# Mutating an antibody Fv against a Paenibacillus CPBP family intramembrane metalloprotease

The target was a CPBP family intramembrane metalloprotease from Paenibacillus, possibly a single domain of it: MSISSHFLDPPSVHKTQTPIMIVYAVLFSPIFEELICRKLILNQLNKHTNNNISITISALVFSVLHFDLTGFLGYVFLGIVWGYYYKKSNSIFVPILSHFLFNYFIILTQSVKG

The starting Fv, numbered sequentially along each chain, was: VH: EVQLVQSGAEVKKPGASVKVSCKASGYLFGYYNIYWVRQAPGQGLEWIGEIFPLFGVPNFNEKFKSRATLTVDTSTSTAYLELSSLRSEDTAVYYCAREGLETYWGQGTLVTVSS VL: DIQMTQSPSSLSASVGDRVTITCKASQNIDDFLAWFQQKPGKAPKGLIRSADTLESGVPSRFSGSGSGTDFTLTISSLQPEDFATYYCQQFYNQPLTFGQGTKVEIK

A model of the two together, with the target as the first chain:
């Protein structure tokens, strides 16, 4: 069981995948995930509770939405980091770019090993 | 260049409504919050609320929630603040601003409420 | 609501002076504080975000420091264009709130 496999959220990399599915997982998935978890969920929570609680709950939702119990804590950690820098920078593009680069590095690392 | 261009000054009677526009250009309108701030003459700044244009989801300062409406028109990249049941203490310059690593402000819209 | 209190309300200074403005939050806001400059008849202009990070195009004579509840804006060598009113703003919790302002005037 590999920790790295649940950070990508695509079908197994060792199986045949179309280039379009890889582009979706690396480029478009981070866009949708950050918009939902940060702009929608974190911001709505911040109406009702403090910043740290809002970031944490948003990160828990981010983790649950990956449907991967083995990667749960890893997704929570990433969700907290991206929620924190979303808030600190006041920019959705900061966590989107960071998430994109992270997914790109995971794919690249798996290609080098394979 | 990022620009926020607001509608012109308004004079209103107490009890009326006003709708201030804020036309944005030079960036991806849907992805940055627009927030609204007002400044009464000789006074400080007061946050009214914000809206995320892509989802159309507003957040309000509770002080204004019952009287304020925040909307967007993504086809024209324009944000709107509507404030109803105006009182003399609502006389102020109303600003729109865009969030981000750099903050951009509209030129302001003077709303005068007088009988 | 988080109250933001600035000191002083106004100050007089000469070109070249070191100017210090303080801002105090009624509760911990970590480093989620911004500073704005406003000249008469103009919209505010962003100076500093996250307590200590200069916005693009802001002269290096401006600096910010602090975390938690106590924050400081410093102008190391005041220039003629720096005579303005300065506001702090917290963005930790909604509603976003501003300090009452500090007017920096020419001596």
């Amino acid at each position: 069981m590999s920790i790295s496999s649940h950070f990508l959220d695509p079908p197994s990399v060792h199986k045949t995948q179309t280039p379009i599915m890889i582009v979706y997982a690396v480029l478009f998935s981070p866009i949708f995930e950050e918009l939902i978890c940060r702009k929608l969920i974190l911001n709505q929570l911040n109406k009702h509770t403090n910043n740290n609680i809002s970031i944490t709950i948003s990160a828990l939702v981010f983790s649950v939405l990956h449907f991967d119990l083995t990667g749960f804590l890893g997704y929570v950690f990433l969700g907290i980091v991206w929620g924190y820098y979303y808030k600190k920078s006041n920019s959705i593009f900061v966590p989107i770019l960071s998430h994109f680069l992270f997914n790109y590095f995971i794919i690249l690392t798996q290609s080098v090993k394979g | 260049e990022v620009q926020l261009v607001q509608s012109g000054a308004e004079v209103k009677k107490p009890g009326a409504s006003v709708k201030v526009s804020c036309k944005a250009s030079g960036y991806l309108f849907g992805y940055y919050n627009i927030y609204w701030v007002r400044q009464a003459p000789g006074q400080g700044l007061e946050w009214i609320g914000e809206i995320f244009p892509l989802f159309g989801v507003p957040n309000f300062n509770e002080k204004f929630k019952s009287r304020a409406t925040l909307t967007v028109d993504t086809s024209t990249s324009t944000a709107y603040l509507e404030l109803s049941s105006l009182r003399s203490e609502d006389t102020a310059v109303y600003y729109c601003a865009r969030e981000g690593l750099e903050t951009y402000w509209g030129q302001g819209t003077l709303v005068t409420v007088s009988s | 609501d988080i109250q933001m209190t600035q000191s002083p309300s106004s100050l007089s200074a000469s070109v070249g002076d070191r100017v210090t403005i303080t801002c105090k939050a009624s509760q911990n806001i970590d480093d989620f504080l911004a500073w704005f400059q406003q000249k008469p008849g103009k919209a505010p202009k962003g100076l500093i975000r996250s307590a200590d990070t200069l916005e693009s195009g802001v002269p290096s004579r401006f600096s910010g420091s602090g975390s938690g509840t106590d924050f400081t804006l410093t102008i190391s060598s005041l220039q003629p264009e720096d005579f303005a009113t300065y506001y702090c703003q917290q963005f930790y919790n909604q509603p976003l709130t501003f300090g009452q302002g500090t007017k920096v005037e020419i001596k």

All structures and binding outcomes here are computational predictions, and none has been measured.

## Light-chain Y92D

The first mutation put aspartate in place of light-chain Tyr92, a CDR-L3 residue that rested against target Asn51. It was predicted to stabilize the complex, and this mutant became the parent.

Asp92 lay against target Asn50, hydrogen-bonded to the backbone of target Asn51, and used its own backbone to bond with target Asn46. Nearby, light-chain Asp30 and Arg49 gained hydrogen bonds, while light-chain Phe91 and Asn93 lost ones they had made. A small polar residue probably suited this asparagine-rich patch better than a bulky ring, though the surrounding shifts may have contributed.

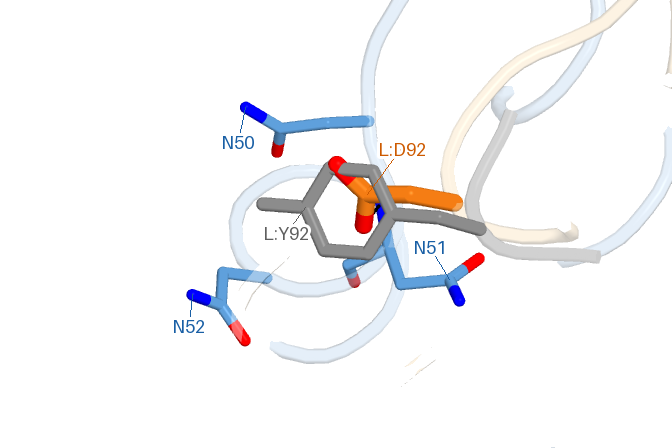
Light-chain Y92D is shown with the old side chain in gray, the new one in orange, and target Asn50, Asn51 and Asn52 in blue. In every panel, a dashed line is a polar contact in that particular model; only those that persist from model to model count as bonds in the text.

## Heavy-chain Y31P

Heavy-chain Tyr31 in CDR-H1, which touched target Leu35 and Phe93, was changed to proline. The prediction was a less stable complex, so the parent was kept. Proline still reached target Phe93 but not Leu35, and heavy-chain Phe55 lost contact with target Lys39. The smaller residue likely left too much of this hydrophobic patch uncovered.

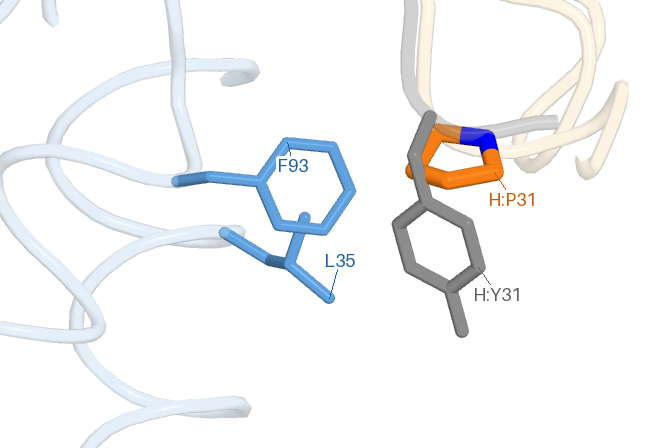
Heavy-chain Y31P is shown beside target Leu35 and Phe93.

## Heavy-chain F52Y

This mutation added a hydroxyl to heavy-chain Phe52, a CDR-H2 ring lying against target Leu35 and Lys39. It was predicted to destabilize the complex severely and was dropped. The mutant could not be placed reliably on the target, so its contacts offered no explanation. One possibility is that the hydroxyl had neither room nor a bonding partner.

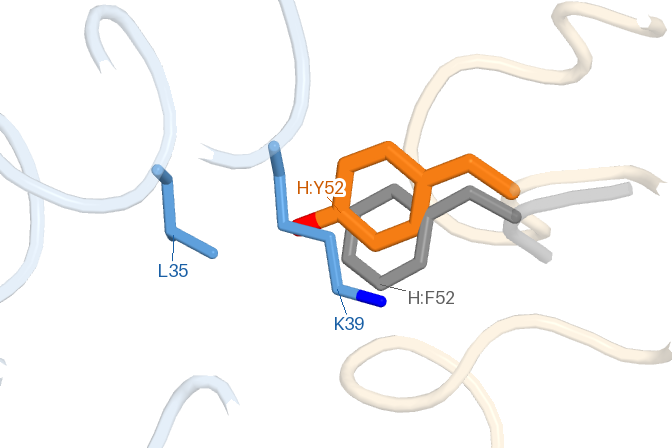
Heavy-chain F52Y is shown with target Leu35 and Lys39.

## Heavy-chain N59Q

Heavy-chain Asn59 in CDR-H2 hydrogen-bonded to target Gln44 and leaned on target Lys47. Lengthening it to glutamine was predicted to destabilize the complex greatly, and asparagine stayed. No trustworthy binding geometry emerged, so a poor fit for the longer side chain is only a guess.

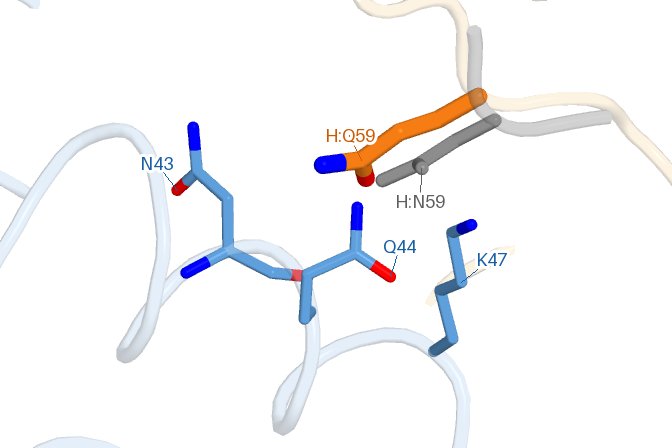
Heavy-chain N59Q appears alongside target Asn43, Gln44 and Lys47.

## Heavy-chain Y31W

Heavy-chain Tyr31, still against target Leu35 and Phe93, was next replaced by tryptophan. This was predicted to stabilize the complex and was carried forward. Trp31 kept both contacts and also reached target Ile31. Together with the proline result, this suggested that the position rewarded broad coverage of the target's nonpolar helical surface.

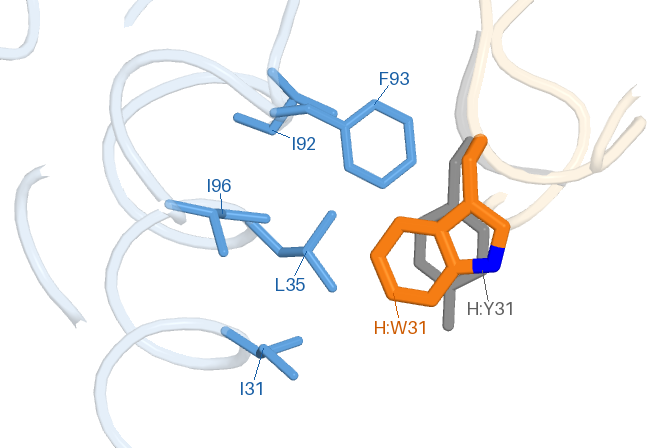
Heavy-chain Y31W is shown among target Ile31, Leu35, Ile92, Phe93 and Ile96.

## Light-chain F32I

Isoleucine replaced light-chain Phe32, which sat in CDR-L1 against target Asn51 and Tyr84. A large destabilization was predicted, and the parent stood.

Ile32 only grazed target Asn51 and Lys87 and no longer met Tyr84. Hydrogen bonds also disappeared from heavy-chain Asn59 and from light-chain Asp30 and Arg49. A shorter, branched side chain apparently could not fill the space of the flat ring, despite being hydrophobic too.

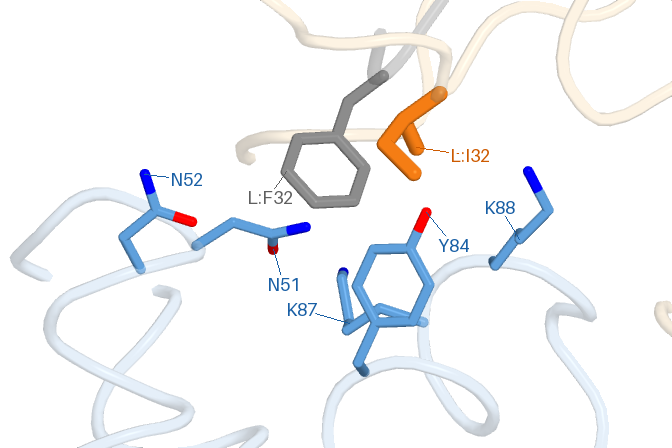
Light-chain F32I is shown with target Asn51, Asn52, Tyr84, Lys87 and Lys88.

## Light-chain S50Y

Light-chain Ser50 in CDR-L2 touched target Lys88 and hydrogen-bonded to its backbone. With tyrosine there, the complex was predicted to be far less stable, and the mutation was discarded. The mutant's placement was too uncertain to read contacts from. Plausibly, a large ring could not fit where serine approached the target backbone so closely.

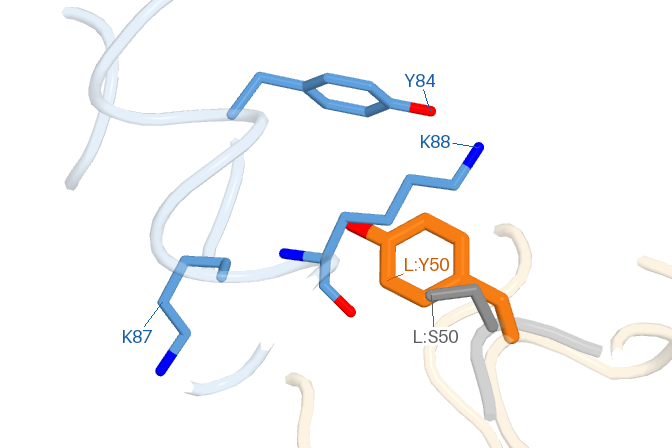
Light-chain S50Y appears with target Tyr84, Lys87 and Lys88.

## Light-chain F91I

Light-chain Phe91 in CDR-L3, whose backbone hydrogen-bonded to target Asn51, became isoleucine. Predicted stability was essentially unchanged, so phenylalanine was retained.

The bond survived, as is reasonable for a contact made by the main chain. Light-chain Phe32 gained contact with target Lys87, while light-chain Arg49 lost its bonds to the backbone of target Lys87 and Lys88. Either the ring mattered little or these changes offset each other.

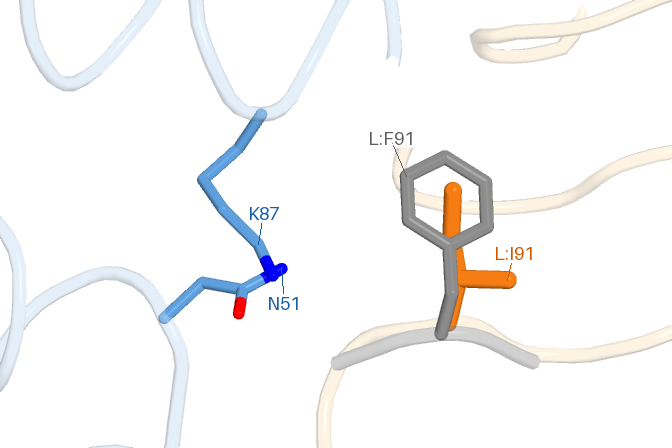
Light-chain F91I is shown near target Asn51 and Lys87.

## Light-chain D31Y

Light-chain Asp31 in CDR-L1 formed a salt bridge with target Lys88 and a hydrogen bond with target Tyr84. Substituting tyrosine was predicted to destabilize the complex strongly, leaving the parent in place.

The new ring made only glancing contact with those residues, and light-chain Arg49 lost its bond to the target Lys88 backbone. The likely cost was trading a compact, charged partner for bulk that found little to rest on.

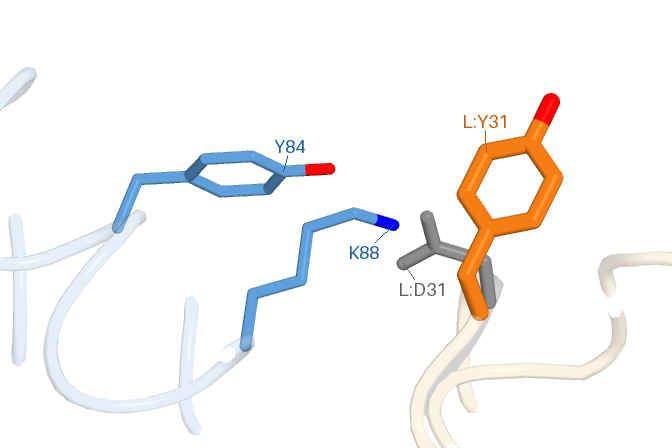
Light-chain D31Y is shown beside target Tyr84 and Lys88.

## Light-chain D30T

The neighboring light-chain Asp30, hydrogen-bonded to target Asn52, was mutated to threonine. The change was predicted to stabilize the complex and joined the parent. Thr30 bonded to the same residue, so the contacts did not explain the gain. A neutral hydroxyl may simply cost less to shield from water than a carboxylate.

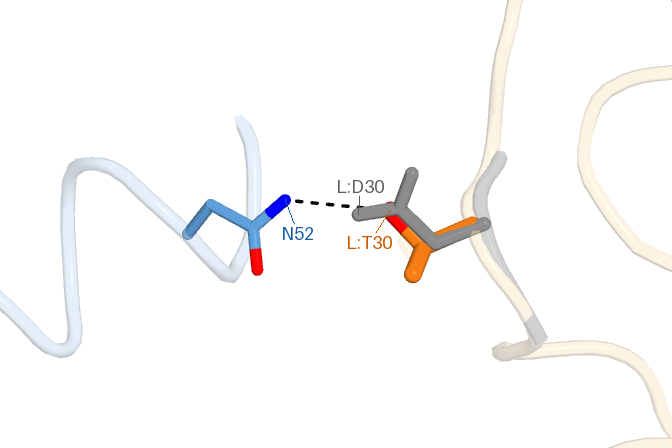
Light-chain D30T is shown with target Asn52.

## Heavy-chain F55Y

Heavy-chain Phe55 in CDR-H2 lay across target Leu35, Lys39 and Leu40. Changing it to tyrosine was predicted to be about neutral, and the mutation was not adopted. Tyr55 stayed against target Lys39 and Leu40 but exchanged its packing on Leu35 for a hydrogen bond to that residue's backbone, seemingly an even trade.

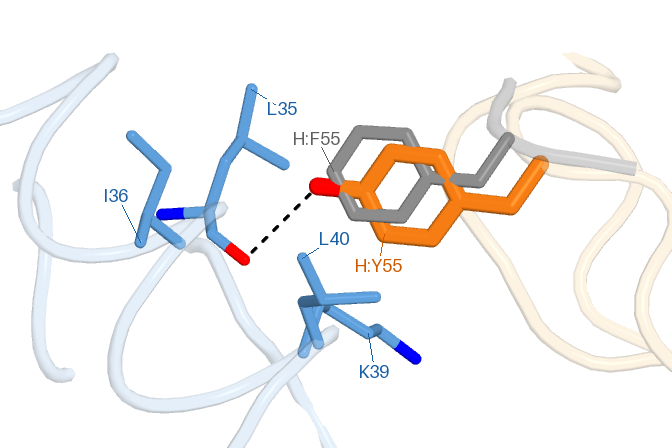
Heavy-chain F55Y appears with target Leu35, Ile36, Lys39 and Leu40.

## Heavy-chain E99M

Methionine replaced heavy-chain Glu99 in CDR-H3, which made a salt bridge with target Lys39 and touched target Asn90. The mutation was predicted to stabilize the complex, giving a new parent.

The salt bridge was gone, and the Met99 backbone bonded to target Asn90 while heavy-chain Gly100 lost its bond there. In CDR-H1, heavy-chain Leu28 gained contact with target Phe93, heavy-chain Tyr32 met target Ser91, and heavy-chain Trp31 traded target Ile31 for Ile92. Heavy-chain Asn59 lost a bond to the target Asn43 backbone. The benefit may have come from a closer fit around target residues 90 to 93, or from no longer burying a charge.

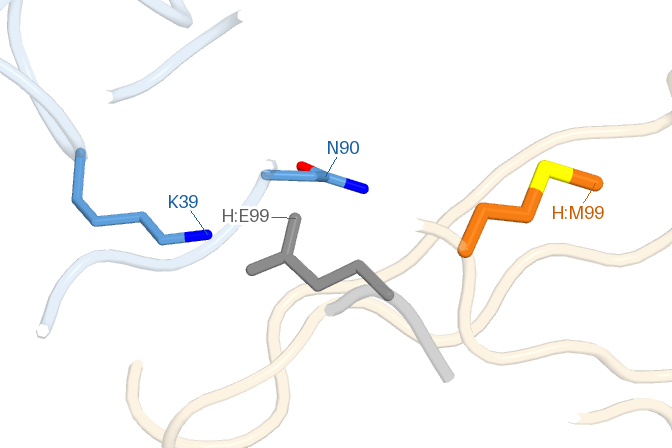
Heavy-chain E99M is shown beside target Lys39 and Asn90.

## Light-chain F32I on the updated parent

Light-chain Phe32 still contacted target Asn51 and Tyr84 when isoleucine was tried in this background. Once more it was predicted to destabilize the complex sharply, and it was rejected.

Ile32 kept only target Asn51. Light-chain Asp31 stopped packing against target Tyr84, and light-chain Thr30 and Thr53 lost their bonds to target Asn52 and Lys88, respectively. Similar losses in both backgrounds suggested that the ring helped seat its neighbors.

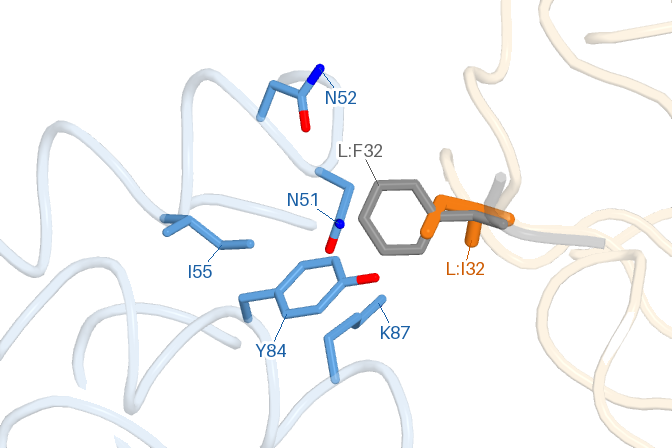
Light-chain F32I is shown among target Asn51, Asn52, Ile55, Tyr84 and Lys87.

## Heavy-chain N59F

Heavy-chain Asn59, by now touching only target Lys47, was changed to phenylalanine. This was predicted to destabilize the complex and was not kept. The ring contacted target Asn43 as well as Lys47, so lost contacts were not the explanation. Since glutamine also fared poorly, this polar site seemed to prefer a short side chain.

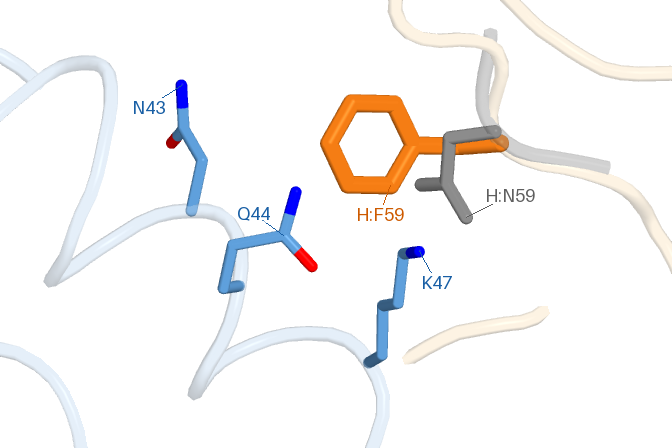
Heavy-chain N59F appears with target Asn43, Gln44 and Lys47.

## Heavy-chain F55Y on the updated parent

Tyrosine was tried again at heavy-chain Phe55, which still covered target Leu35, Lys39 and Leu40. Predicted stability hardly moved, and the parent was retained. As before, Tyr55 bonded to the target Leu35 backbone and rested on the other two residues, suggesting that either ring could serve.

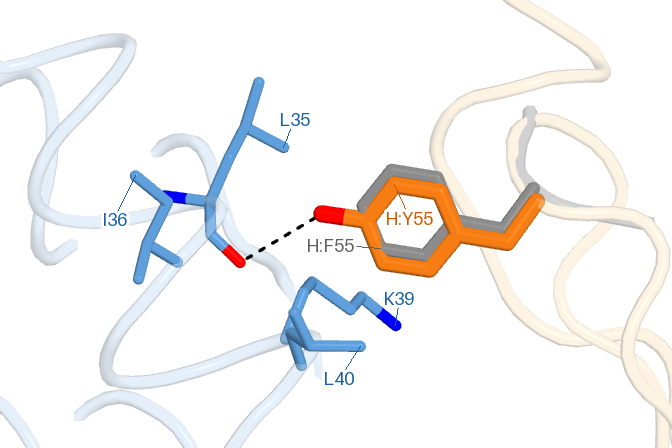
Heavy-chain F55Y is shown beside target Leu35, Ile36, Lys39 and Leu40.

## The final design and what the predictions favor

The best design carried heavy-chain Y31W and E99M with light-chain D30T and Y92D. Its complex was predicted to be far more stable than the starting one.

Its sequence was: VH: EVQLVQSGAEVKKPGASVKVSCKASGYLFGWYNIYWVRQAPGQGLEWIGEIFPLFGVPNFNEKFKSRATLTVDTSTSTAYLELSSLRSEDTAVYYCARMGLETYWGQGTLVTVSS VL: DIQMTQSPSSLSASVGDRVTITCKASQNITDFLAWFQQKPGKAPKGLIRSADTLESGVPSRFSGSGSGTDFTLTISSLQPEDFATYYCQQFDNQPLTFGQGTKVEIK

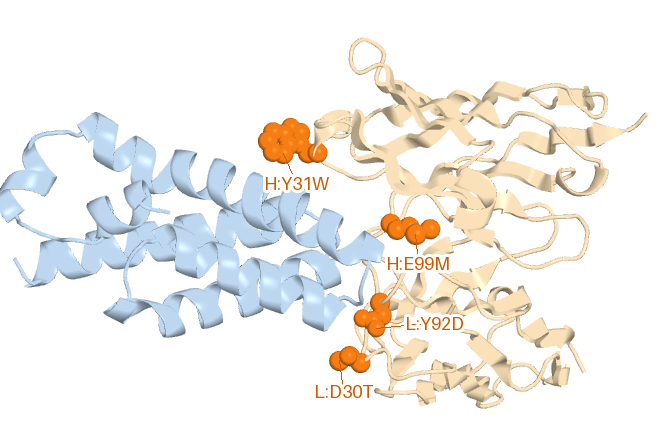
The whole final complex is shown with the target in pale blue, the binder in pale orange, and the side chains that differ from the start as orange spheres.

On the heavy chain, the predictions favor aromatic coverage of the surface around target Leu35, Lys39, Leu40 and Phe93: tryptophan at position 31, phenylalanine at 52, and phenylalanine or tyrosine at 55. They also favor a short asparagine at heavy-chain 59, and methionine over glutamate at heavy-chain 99 beside target Asn90, even at the price of a salt bridge.

On the light chain, they favor small polar residues facing target Asn50 to Asn52, Tyr84 and Lys88: threonine at position 30, aspartate at 31 and 92, and serine at 50. Among these, light-chain 32 did best with its phenylalanine ring, whereas light-chain 91, which bonded through its backbone, tolerated isoleucine.

The predictions argue against proline at heavy-chain 31, a hydroxyl on heavy-chain Phe52, isoleucine at light-chain 32, and added bulk at heavy-chain 59 or light-chain 31 and 50.